Student: The target is acylphosphatase from Sediminimonas: MTGISAKQVQISGRVQGVSYRAWAQRAARRRGIKGWVRNMPDGTVMAHLEGPQDAVRGLINDLRGGPAMASVKDIEQSPAAPEGAESFEVVG

The starting minibinder is: MSEELREELMDFLMEQVEYLDKAPDTPDSREAKRLGVEIYELAKNNRDISKEKLERFKYLASKVLKEQGEDFVAEGMKEFLDFILNL

Predicted complex (target, then binder):
Amino acid sequence: MTGISAKQVQISGRVQGVSYRAWAQRAARRRGIKGWVRNMPDGTVMAHLEGPQDAVRGLINDLRGGPAMASVKDIEQSPAAPEGAESFEVVG
Amino acid sequence: MSEELREELMDFLMEQVEYLDKAPDTPDSREAKRLGVEIYELAKNNRDISKEKLERFKYLASKVLKEQGEDFVAEGMKEFLDFILNL
Repeated sequence: MTGISAKQVQISGRVQGVSYRAWAQRAARRRGIKGWVRNMPDGTVMAHLEGPQDAVRGLINDLRGGPAMASVKDIEQSPAAPEGAESFEVVG
Repeated sequence: MSEELREELMDFLMEQVEYLDKAPDTPDSREAKRLGVEIYELAKNNRDISKEKLERFKYLASKVLKEQGEDFVAEGMKEFLDFILNL
């Protein structure tokens, strides 16, 4: 049993145009989490988080803060299927 | 500004230049990109960044981003730059 947890998160608030994705990438990499993050047409940021369960939980808590000019209103989580990601990338 | 804010400004400018690179090649998009790169380099080297340069970047980049349908990015950008301009 791998113990890899995969989650998709949708982050709302003032999260586009404020360096949120670059911040999220660094936070994910510090915790060894793989996946991706992207800006969505509706103004939210979507991310796929894949890694050890405790690390994914910790990253989601970090994501509530973000960089100084970001203002996170809400984070919706849902289960995701592992994609086998080998890095954490800003994809859009 | 603090080291943390400087890092955030650099990340911000990299992000904006990425969006501007996707825009049609016009005088406005070229000048906005040039300004974004210049401001990035000034921040990287811990140099003063004139308010005039920041205001011009804000105007041109916002215009180009809105023309690309990136209204949310443009609004976040304007709020961030307004914060910087009022330090």

Tutor: Every structure and binding outcome here is a computed prediction, not a measurement.

Student: The first step is F12→N. What happens?

Tutor: Predicted binding is about unchanged, so the starting design remains the template, the best design so far. In binder helix 1, F12 packs against target G17, whereas N12 hydrogen-bonds to that glycine's backbone. Both keep a backbone hydrogen bond to target S19, while binder V73 loses its packing on target Q16. The gains and losses may cancel.

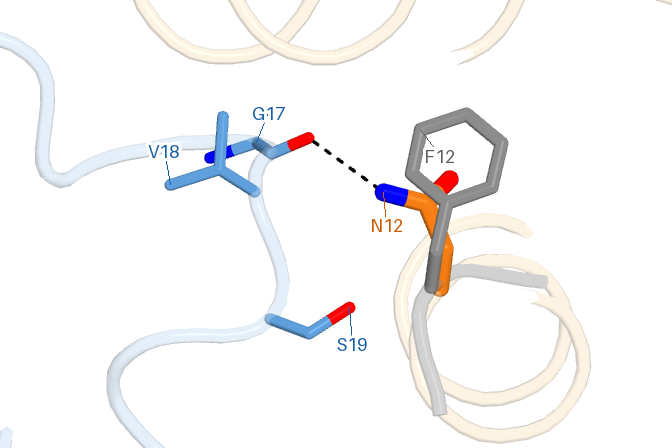
F12→N near target G17, V18 and S19, with the old side chain gray, the new one orange and target residues blue. Dashes in these pictures mark polar contacts in a single prediction; the text goes by what most predictions agree on, which may be fewer bonds.

Student: What about M77→F?

Tutor: It is predicted to weaken binding greatly. M77, in helix 4, only grazes target G17, and with phenylalanine there is no reliable model of the complex. A rigid ring may fit poorly where a flexible chain sits close to the target's loop.

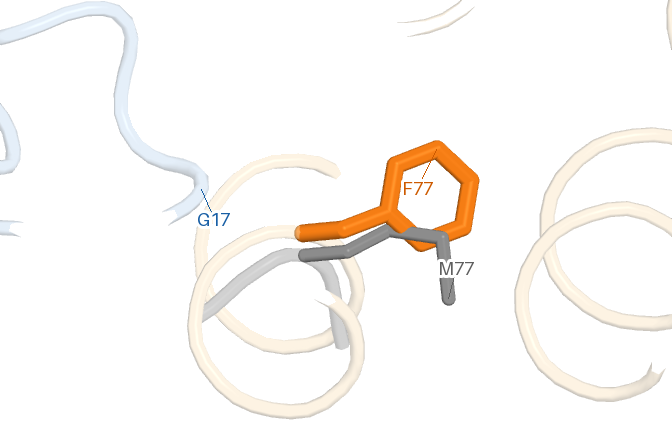
M77→F beside target G17.

Student: And E8→F, Y19→N and F72→Y together?

Tutor: That variant scores far below the template. Binder E8 ordinarily hydrogen-bonds with target S19 and the A68 backbone, and packs on P67 and A68. Binder Y19 hydrogen-bonds to target N39, and F72 rests on target Q16, D42 and G43. The variant has no dependable pose, and the effects of its edits cannot be separated.

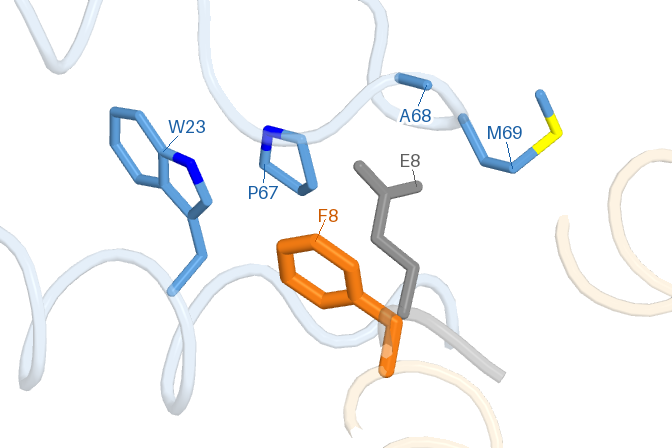
E8→F with target W23, P67, A68 and M69.

Student: How do E15→R, Y19→D and V73→I fare?

Tutor: Predicted affinity is much lower. In the template, binder E15 forms a salt bridge with target R21 and a hydrogen bond to the S19 backbone, while Y19 reaches target N39 and V73 touches target Q16. Arginine at 15 would bring like charges together, a plausible cost, but the pose is uncertain and no edit is isolated.

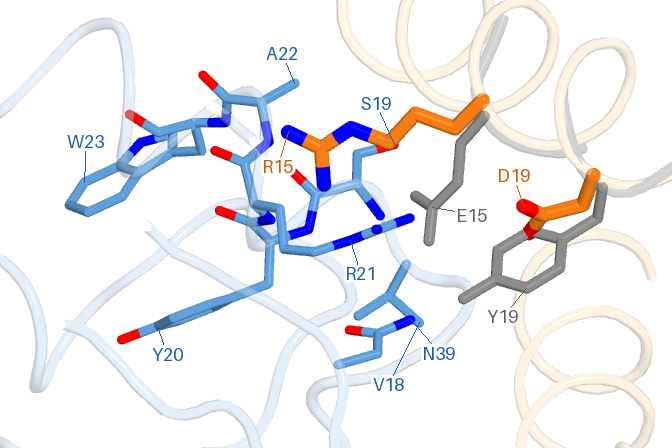
E15→R and Y19→D overlaid on the template's pose, near target S19, R21 and N39.

Student: What does F12→M do?

Tutor: It is predicted to improve binding greatly, and this design becomes the template. M12 retains the backbone hydrogen bond to target S19 but gives up the ring's packing on G17, so the contacts do not explain the gain. Perhaps a flexible, nonpolar chain settles beside this loop better than either phenylalanine or asparagine.

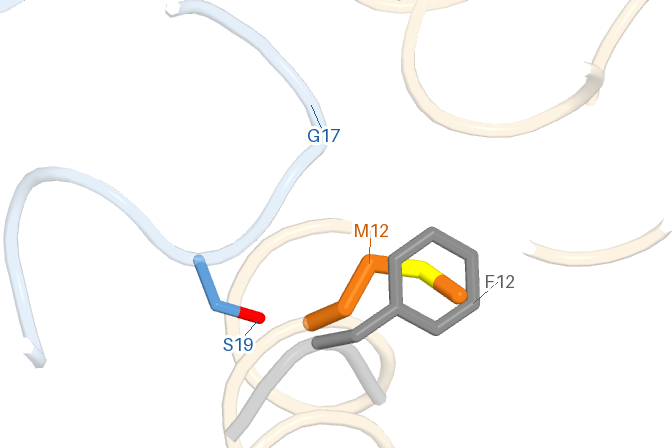
F12→M beside target G17 and S19.

Student: Next is E15→Q.

Tutor: This is a far poorer predicted binder. The salt bridge from binder E15 to target R21 becomes a neutral hydrogen bond, and a new salt bridge between binder E79 and target R14 does not make up for it. Glutamine is nearly the same shape as glutamate, which suggests that the negative charge matters.

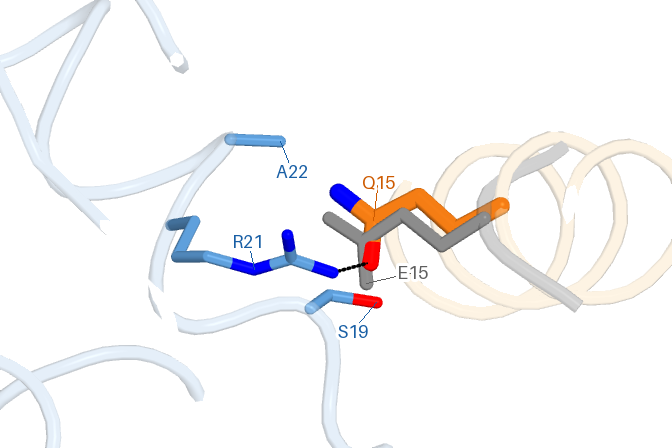
E15→Q with target S19, R21 and A22.

Student: And E15→K?

Tutor: Lysine is predicted to impair binding severely. It replaces the acidic partner of target R21 with a positive charge, and no convincing pose emerges. Lost attraction, perhaps with added repulsion, would fit the other edits at this position.

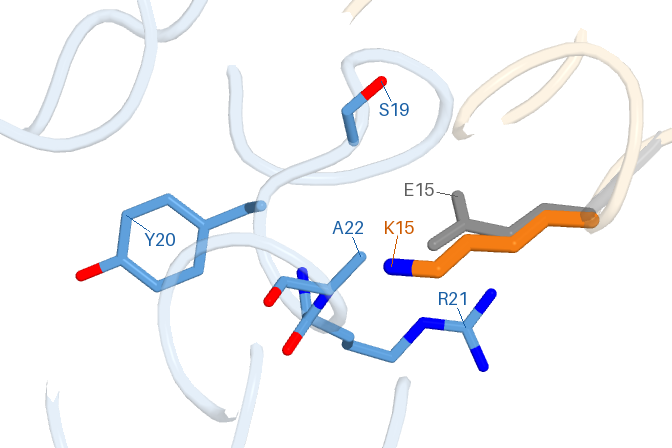
E15→K overlaid on the template's pose, near target S19, Y20, R21 and A22.

Student: What comes of the binder edits Q16→V, F72→K and V73→R?

Tutor: Together they score far below the template. Before the edits, binder Q16 brushes target G17, F72 covers target Q16, D42 and G43, and V73 also lies against target Q16. Long, charged side chains may spoil that packing in helix 4, though without a trustworthy pose or separate edits this is only an inference.

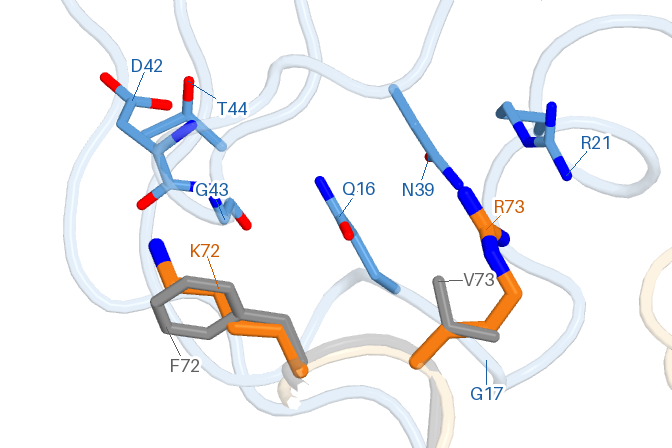
F72→K and V73→R overlaid on the template's pose, near target Q16, D42 and G43.

Student: How about F80→L?

Tutor: Predicted affinity falls sharply. F80, in binder helix 4, packs against target V18 and M69, and the leucine variant cannot be placed with confidence. Leucine is hydrophobic too, so the size or flat shape of the ring probably matters.

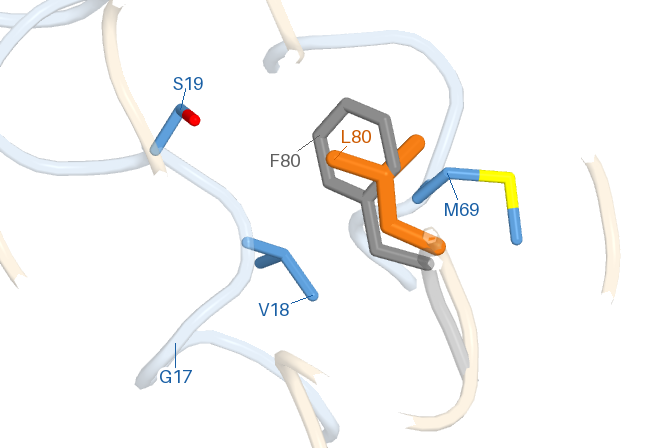
F80→L with target V18 and M69.

Student: And F80→Q?

Tutor: It too is predicted to weaken binding greatly, again leaving the pose unresolved. Glutamine offers a polar amide to the nonpolar side chains of target V18 and M69. Since leucine also fares badly, losing the ring is a likelier common cause than polarity.

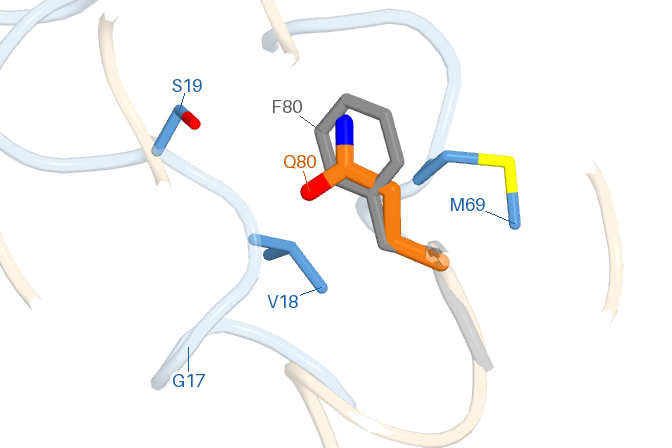
F80→Q with target V18 and M69.

Student: What if M12→L, E79→Q and F80→M come together?

Tutor: The result is a much poorer predicted binder, with no reliable pose. The edits alter M12, whose backbone bonds to target S19, E79, which packs on target R14, and F80, which meets target V18 and M69. Removing that ring is a reasonable suspect, but the other edits may contribute.

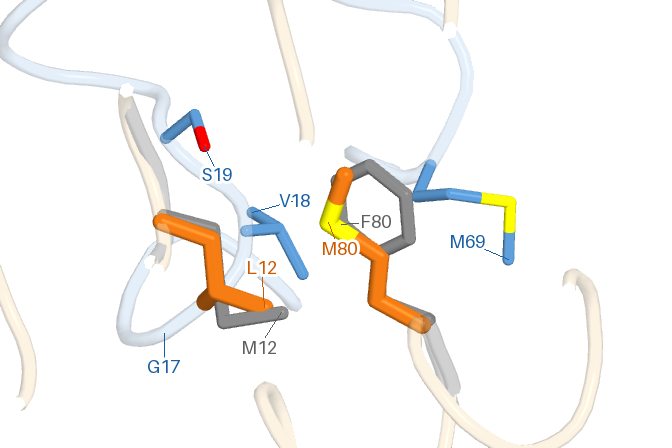
M12→L and F80→M near target G17, V18, S19 and M69.

Student: Then M12→V, E15→Q and F83→Y?

Tutor: This combination scores below the template. Binder V12 packs on target V18 and S19 in place of the backbone hydrogen bond, and Q15 loses the salt bridge, only skimming target S19, R21 and A22. Y83 packs on target M69 as F83 does. Binder E8 trades its hydrogen bond with target S19 for packing, while D11 gains one there. The drop is milder than with E15→Q alone, but neither companion edit can be credited separately.

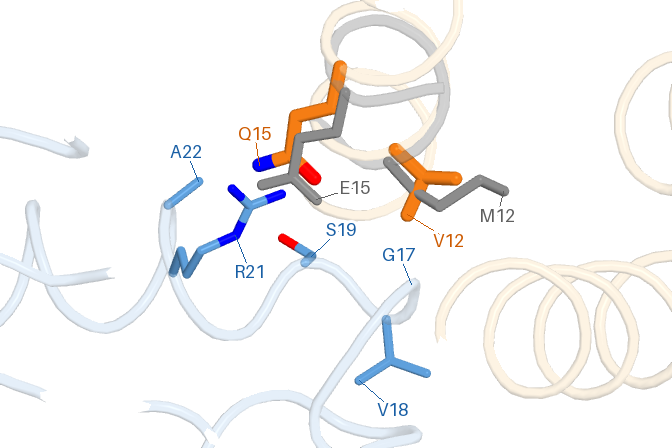
M12→V and E15→Q near target V18, S19, R21 and A22.

Student: What about Y59→E, F72→Y and E79→F?

Tutor: They are predicted to strengthen binding, and all three enter the template. Position 59, in binder helix 3, has no lasting target contact before or after. Y72 keeps the packing on target Q16, D42 and G43. F79 still lies against target R14 and now reaches M69, which may extend the hydrophobic contact, though no edit is isolated. F72→Y also appears in an earlier low-scoring trio, so a group's outcome need not describe each member.

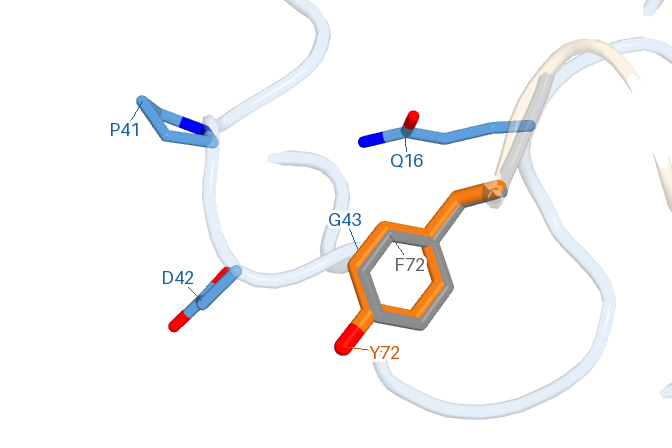
F72→Y with target Q16, P41, D42 and G43.

Student: What does E15→Q do on this template?

Tutor: Predicted affinity is far lower. Here binder E15 hydrogen-bonds to the backbone of target G17, V18 and S19 and to N39, packs on G17 and R21, and forms the R21 salt bridge. Q15 makes only a hydrogen bond to R21. Binder Q16 also loses its bond to the target G17 backbone and binder E18 its salt bridge with R21, although E8 gains packing on target A68. The carboxylate seems to anchor a whole network, as it can both accept bonds from backbone NH groups and pair with arginine.

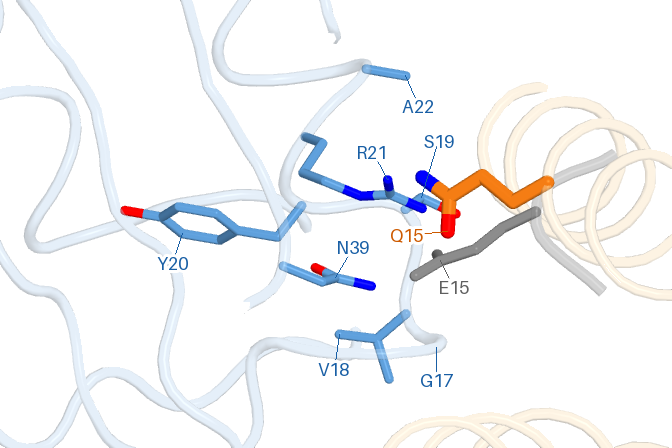
E15→Q with target G17, V18, S19, R21 and N39.

Student: How does F83→W compare?

Tutor: It scores about level with the template and is not kept. Either ring packs on target M69 from binder helix 4, so the extra bulk appears tolerated without adding anything.

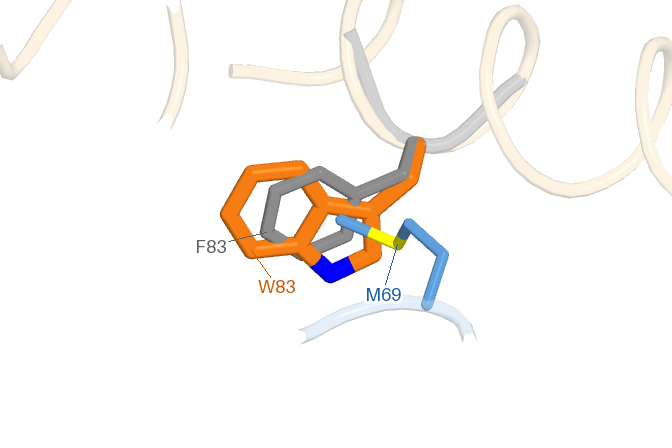
F83→W beside target M69.

Student: And L5→Q?

Tutor: Predicted binding hardly changes, and the template stays. L5, in binder helix 1, has only a glancing contact with target M69, and Q5 has no persistent one. That contact probably contributes little.

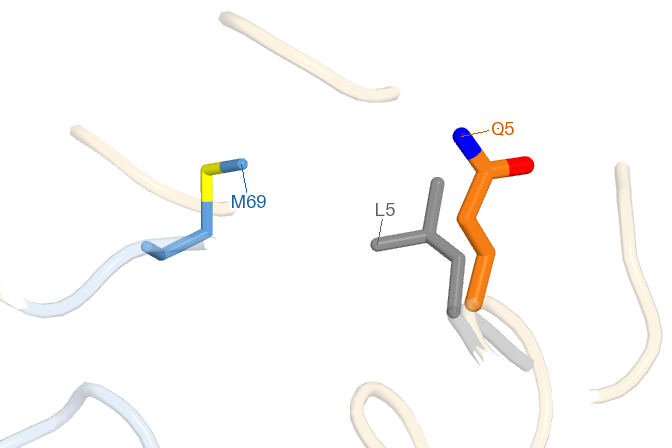
L5→Q near target M69.

Student: Which design is best overall?

Tutor: The one carrying F12→M, Y59→E, F72→Y and E79→F. It is a far better predicted binder than the start, with a confidently modelled interface.

Its sequence is: MSEELREELMDMLMEQVEYLDKAPDTPDSREAKRLGVEIYELAKNNRDISKEKLERFKELASKVLKEQGEDYVAEGMKFFLDFILNL

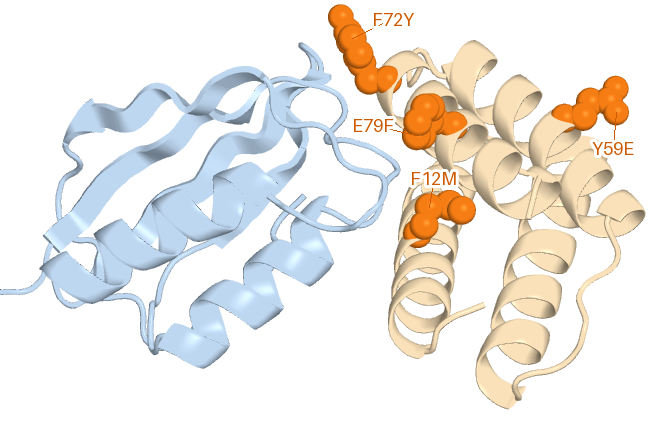
The whole final complex, with the target pale blue, the binder pale orange and side chains that differ from the start as orange spheres.

Student: So what does this target want from a binder?

Tutor: In binder helix 1, the predictions favor glutamate at 15, bonding to the target's G17 to S19 backbone, R21 and N39. Methionine is the best residue tried at 12, for reasons the contacts leave open. Around them, binder E8 bonds to target S19 and A68, D11 pairs with target R26, E18 with target R21, and Y19 bonds to target N39, though none of these is tested alone.

In helix 4, the predictions favor aromatic packing: phenylalanine at 80 and phenylalanine or tryptophan at 83, both against target M69. The best design also has F79 across target R14 and M69 and Y72 over target Q16, D42 and G43, which are supported only as part of a group. Methionine suits 77, whose backbone bonds to target G17.

The predictions argue against neutralizing or reversing the charge at binder position 15, removing the ring at 80, or putting phenylalanine at 77. More tentatively, they disfavor positive charges at 72 and 73.